The binder covers a patch of its target where an exposed loop, with a phenylalanine in it, runs beside one face of a short helix. The loop offers greasy surface and open backbone, and the helix adds a tryptophan, a proline and small alanines. The target is the NADH-FMN oxidoreductase RutF from Actinomycetes, a member of the flavin reductase family. The binder is a 66-residue helical minibinder. All structures and changes in binding described here were predicted by computer; none was measured.

Target sequence: MTTFLEAPSGITPDLYRAVFRRYAAGVVIVTADAGFGPVGFTATSLASISLDPPLVSFALSTNASSWPTIAAAESVVVNFVGAHDHTLAARFATSGIDRFAGPTRWSRLRTGEPVLDDAAGHLRGRIDYRYPVGDHHLVVAEVTAAATRQHAPLVYHAGTYATVGPTPTHAPTSAPSPVPTPAPAPPA

Starting binder: SLRALLEEFARGENEEIRELARRALDKIAREGVSPDEEQIVKGLLEKSRANGNERGIIKAIRKFLQ

The two are predicted to dock like this:
Amino acid sequence: MTTFLEAPSGITPDLYRAVFRRYAAGVVIVTADAGFGPVGFTATSLASISLDPPLVSFALSTNASSWPTIAAAESVVVNFVGAHDHTLAARFATSGIDRFAGPTRWSRLRTGEPVLDDAAGHLRGRIDYRYPVGDHHLVVAEVTAAATRQHAPLVYHAGTYATVGPTPTHAPTSAPSPVPTPAPAPPA
Amino acid sequence: SLRALLEEFARGENEEIRELARRALDKIAREGVSPDEEQIVKGLLEKSRANGNERGIIKAIRKFLQ
Repeated sequence: MTTFLEAPSGITPDLYRAVFRRYAAGVVIVTADAGFGPVGFTATSLASISLDPPLVSFALSTNASSWPTIAAAESVVVNFVGAHDHTLAARFATSGIDRFAGPTRWSRLRTGEPVLDDAAGHLRGRIDYRYPVGDHHLVVAEVTAAATRQHAPLVYHAGTYATVGPTPTHAPTSAPSPVPTPAPAPPA
Repeated sequence: SLRALLEEFARGENEEIRELARRALDKIAREGVSPDEEQIVKGLLEKSRANGNERGIIKAIRKFLQ
């Protein structure tokens, strides 16, 4: 028997989270350094916004320990982590630790931003906007550099990290538009 | 609070930090500080202090004074 949760006059946080537990999201780690030392956090809200100019967006809780640095930074790196990096993604979602201490392997781009050495690829973005939205900020950045290699992607679904497998048939080859709606649901 | 943290820096050993902290306290007394700006500046100062990063403390206070 399937039970639906309803909110006749408004959405509760529990109902909101219950719906988004079923939404599979790609996992990235955003890193930055505004001259105060490196910060980084795991995000499931990355969206491709525009091709010309090349824009991405992500959301960050205003209460996150990384927010003061992101508020002051001129640029970020978005690290695309693979399925084998689920422990790394969990570390960058854990409060109260030094995320850049060992065993985290990281280096700096020539422009100074931290980059995670185990990531399969990354984007460097110049931050154009930090727009306050509810209990978060929506950050929009113009991509100025990129590197990628083939990897099995990491996803977050139902409170856990997972990867993707093939569908039962050949997948359609048509690319969707690069405008997925960002999800403010917190990582586990 | 940001005010309490700056008062602590104003009593510290580093002369430049003491001077900057006093100027920041004067600015708060004159103009106040928004909750958003307070959170950002306090966060940068706390991160810098935790790391022993005196240059970061100086940078954060100078940014606030701009």

In the starting model, the binder's third helix did most of the work. Q39 hydrogen-bonded through its side chain to the backbone of target T62, I40 sat against A71, and L44 nestled between F36 and P68. K47 lay along G37 and V39 and hydrogen-bonded to the backbone of P38. From the fourth helix, K59 reached the backbone of A34 and, like its neighbor A60, leaned on F36. Each round below altered the running best, starting from this design.

The first round combined Q39R and S48A. Q39 held the T62 backbone, while S48 made only slight contact with F36. If the binder is edited by Q39R+S48A, it is predicted to bind the target more strongly, so both mutations were carried forward. R39 lay against T62 without the old hydrogen bond, and A48 now rested on F36. Swapping a polar serine for a small nonpolar alanine probably suited that aromatic neighbor, though the two mutations were not tested apart.

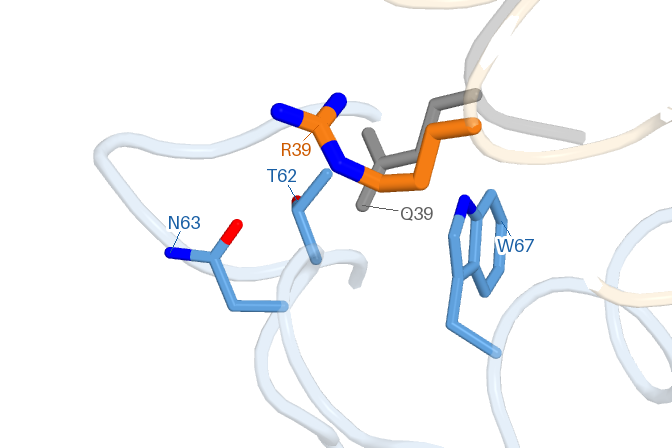
Q39R on the binder, with the old side chain in gray, the new one in orange and target residues T62, N63 and W67 in blue. In every panel, a dashed line is a polar contact in that particular model; the description keeps to bonds found in a majority of the models.

The next round tried A48M and K59L. A48 was against F36, and K59 combined contact with F36 and a hydrogen bond to the A34 backbone. For A48M+K59L, the model expected binding to fall sharply, and the running best stayed put. No reliable placement emerged for the variant. Leucine cannot make lysine's side-chain hydrogen bond, and methionine is much bulkier than alanine; either could have hurt.

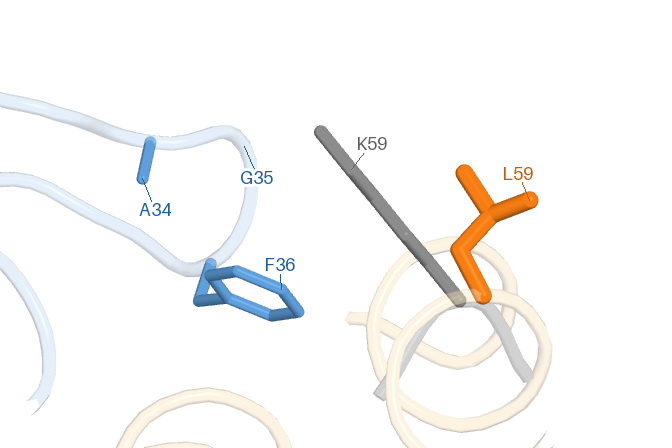
K59L laid onto the earlier design's pose, near target residues A34, G35 and F36.

Then came I40L, K59E and A60D together. I40 touched A71, K59 held the A34 backbone, and both K59 and A60 met F36. I40L+K59E+A60D, applied to this binder, was predicted to yield a far looser binder of the target, and it was dropped. The model could not settle on how it would dock. Two new acidic groups close to F36 are a plausible cause, but the round cannot separate them from the reshaped side chain at 40.

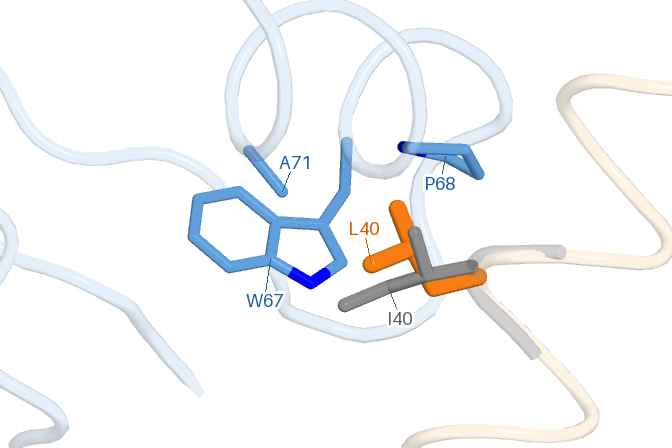
I40L laid onto the earlier design's pose, with target residues W67, P68 and A71.

R39F, K47E and K59R followed. R39 rested on T62, K47 covered F36, G37 and V39 while hydrogen-bonding to the P38 backbone, and K59 played its double role at A34 and F36. Taken together, the R39F+K47E+K59R variant may well bind the target about as tightly as the running best, by the model's estimate; it was not carried forward. F39 spread over N63, A64, W67 and P68. E47 kept its neighbors but lost the hydrogen bond, and R59 kept its hydrogen bond but lost F36. Gains and losses may simply have balanced.

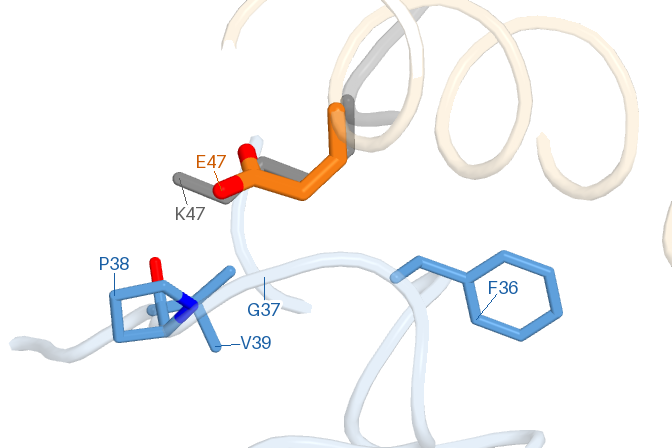
K47E beside target residues F36, G37, P38 and V39.

I40G and N51F were next. I40 filled space against A71, and N51 only grazed F36, G37 and P38. If the binder is edited by I40G+N51F, it is predicted to bind the target much less strongly, and the running best was kept. The predicted complex lost its definition. Glycine has no side chain to offer A71, which may explain part of the drop, though the large ring at 51 could also be to blame.

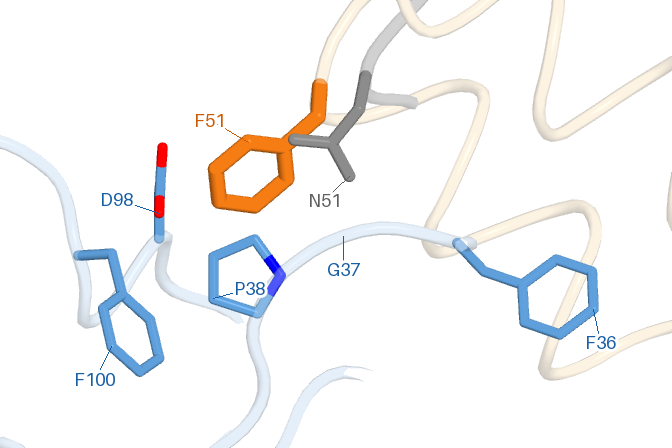
N51F near target residues F36, G37 and P38, with D98 and F100 also drawn.

The following round paired L44Y with A60L. L44 was wedged among F36, P68 and A72, and A60 sat against F36. For L44Y+A60L, the model expected binding to fall steeply, and neither mutation was kept. It offered no trustworthy arrangement of the two proteins. Both new side chains are larger than the old ones, so crowding around F36 is a reasonable guess.

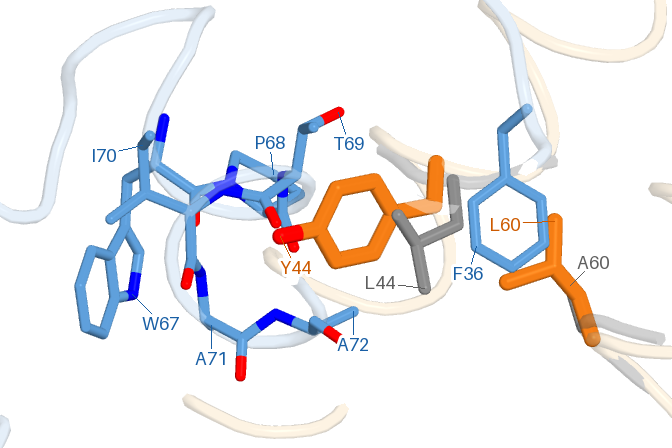
L44Y and A60L laid onto the earlier design's pose, around target residues F36, P68, A71 and A72.

S1D, L44A and K59R came next. S1 had no steady contact with the target, L44 filled the space between F36, P68 and A72, and K59 served A34 and F36. S1D+L44A+K59R, applied to this binder, was predicted to yield a far looser binder, so the running best was unchanged. The docked position became uncertain. Alanine is too small to fill leucine's place, which makes L44A a likely contributor; K59R had also appeared in the variant that came out level.

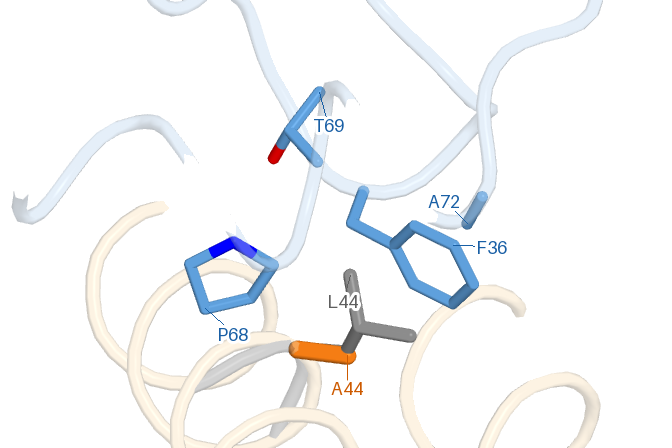
L44A laid onto the earlier design's pose, with target residues F36, P68, T69 and A72.

K47Y and A48D changed two neighbors on the third helix. K47 covered F36, G37 and V39 and held the P38 backbone, while A48 touched F36. Taken together, the K47Y+A48D variant may well bind the target far less tightly than the running best, the model suggested, and it was set aside. Its binding position could not be pinned down. Aspartate puts a charge where a small nonpolar group had met an aromatic ring, a probable problem, though the bulky tyrosine may share the blame.

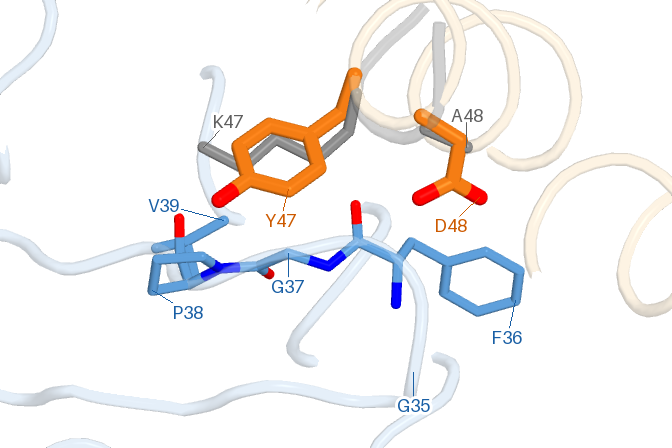
K47Y and A48D laid onto the earlier design's pose, beside target residues F36, G37, P38 and V39.

R39K and A60W were then tried. R39 lay on T62, and A60 on F36. If the binder is edited by R39K+A60W, it is predicted to bind the target much less strongly, and the running best stood. The model found no dependable fit. Lysine keeps arginine's positive charge, so the very large tryptophan in alanine's place is the likelier culprit, although the pair was never split.

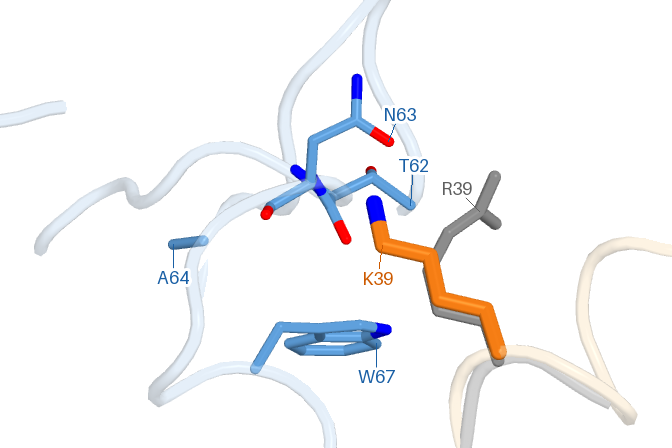
R39K laid onto the earlier design's pose, with target residues T62, N63, A64 and W67.

K47R and A60G revisited two contact positions. K47 touched F36, G37 and V39 and hydrogen-bonded to the P38 backbone; A60 rested on F36. For K47R+A60G, the model expected binding to rise, and both mutations joined the running best. R47 kept the three neighbors but not the hydrogen bond, G60 had little contact left with F36, and the backbone of A48 now hydrogen-bonded to the backbone of F36. Removing A60's side chain may have allowed a closer approach, but the contacts alone don't prove it.

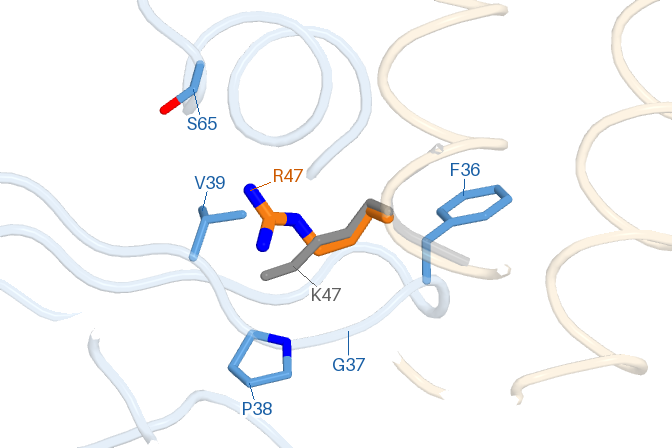
K47R beside target residues F36, G37, P38, V39 and S65.

On that new design, E37D, R47V and I57L were made together. E37 and I57 had no steady contact with the target, while R47 covered F36, G37 and V39. E37D+R47V+I57L, applied to this binder, was predicted to yield a tighter binder of the target, and all three were carried forward. V47 kept the same three neighbors, and N53, already hydrogen-bonded to the backbone of G35, added the backbone of F36. A compact nonpolar side chain plausibly suits V39 and F36, though the other two mutations may have helped.

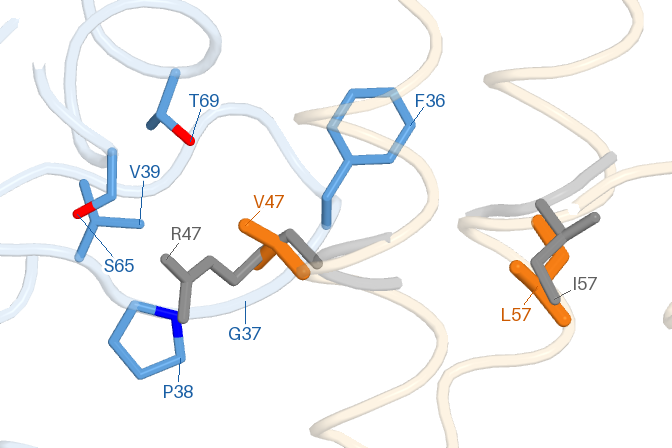
R47V and I57L, with target residues F36, G37, P38, V39, S65 and T69.

I40G returned, this time with G56R. I40 still sat against A71, and G56 passed close to G35 and F36 with little real contact. Taken together, the I40G+G56R variant may well bind the target far less tightly than the running best, on the model's reckoning, and it was not kept. No clear docking emerged. The variant lost the side chain facing A71 and gained a long, charged one near the loop; either change could be responsible.

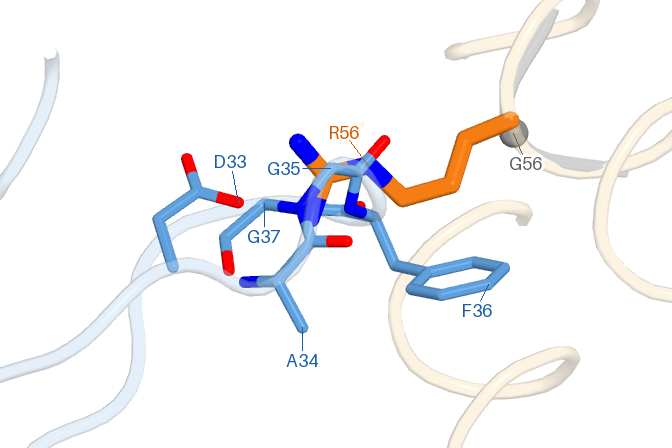
G56R laid onto the earlier design's pose, near target residues A34, G35, F36 and G37.

R39L, N53I and G56V made up another round. R39 now touched both T62 and W67, N53 hydrogen-bonded to the backbones of G35 and F36, and G56 skimmed the same two residues. If the binder is edited by R39L+N53I+G56V, it is predicted to bind the target much less strongly, so the running best remained. The interface could not be modelled with confidence. Isoleucine cannot replace asparagine's side-chain hydrogen bonds, a likely part of the loss.

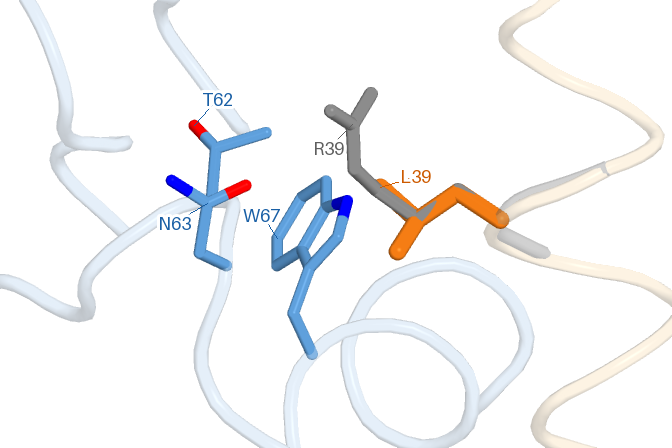
R39L laid onto the earlier design's pose, with target residues T62, N63 and W67.

R39E, I40M and L44Y altered three contacts along the third helix. R39 met T62 and W67, I40 met A71, and L44 met F36, P68 and A72. For R39E+I40M+L44Y, the model expected binding to fall a long way, and the design was left as it was. Again, the partners had no settled arrangement. With three contact residues replaced at once, the cause can't be assigned, though tyrosine's extra size at 44 is a fair suspect.

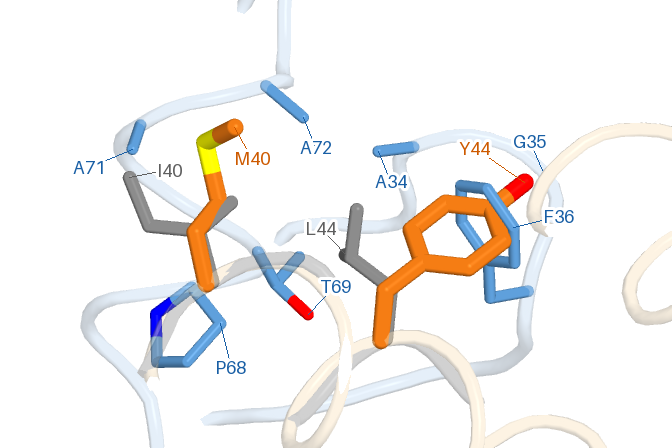
I40M and L44Y laid onto the earlier design's pose, near target residues F36, P68, A71 and A72.

A48E and N51L were tried together. A48 both touched F36 and hydrogen-bonded to it, backbone to backbone, while N51 lightly brushed F36, G37 and P38. A48E+N51L, applied to this binder, was predicted to yield a far looser binder, and neither mutation was adopted. The model gave no firm pose. A larger, charged side chain at 48 probably fits poorly against F36, but N51L cannot be cleared.

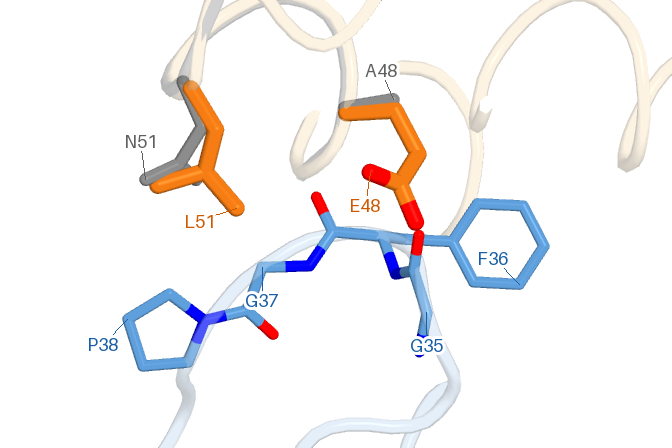
A48E and N51L laid onto the earlier design's pose, with target residues G35, F36, G37 and P38.

The overall best was therefore the design from the E37D+R47V+I57L round. It differs from the start by E37D, Q39R, K47V, S48A, I57L and A60G, and it is predicted to bind far more strongly than the starting design.

Final binder: SLRALLEEFARGENEEIRELARRALDKIAREGVSPDDERIVKGLLEVARANGNERGLIKGIRKFLQ

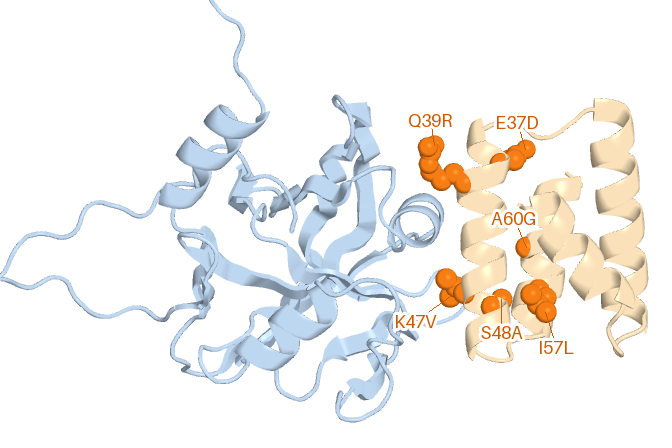
The whole final complex, with the target in pale blue, the binder in pale orange and the side chains that differ from the start as orange spheres.

What does this target want from a binder? The predictions favor a nonpolar ridge on the third helix. I40 against A71 and L44 among F36, P68 and A72 are best left alone: glycine, leucine and methionine at 40, and tyrosine and alanine at 44, all appeared only in variants that fell far behind. Position 48 favors small alanine beside F36; methionine, aspartate and glutamate all came with large losses. Position 47 is more forgiving. Valine is in the best design, and lysine, arginine and even glutamate were tolerated, so charge seems not to decide matters there.

Around the edges, polar groups that reach the loop's backbone look valuable: K59 at A34, and N53 at G35 and F36. Arginine may stand in for lysine at 59, but leucine and glutamate came with heavy losses. At 39, arginine beside T62 and W67 is the favored choice, while phenylalanine came out level in company. Where the fourth helix nears F36, the predictions favor glycine at 60 and advise against bulk or acid there, and they give no support for enlarging G56 or N51. Because every round changed at least two residues, these are leanings rather than proven rules, and the cleanest next step would be to test the mutations one at a time.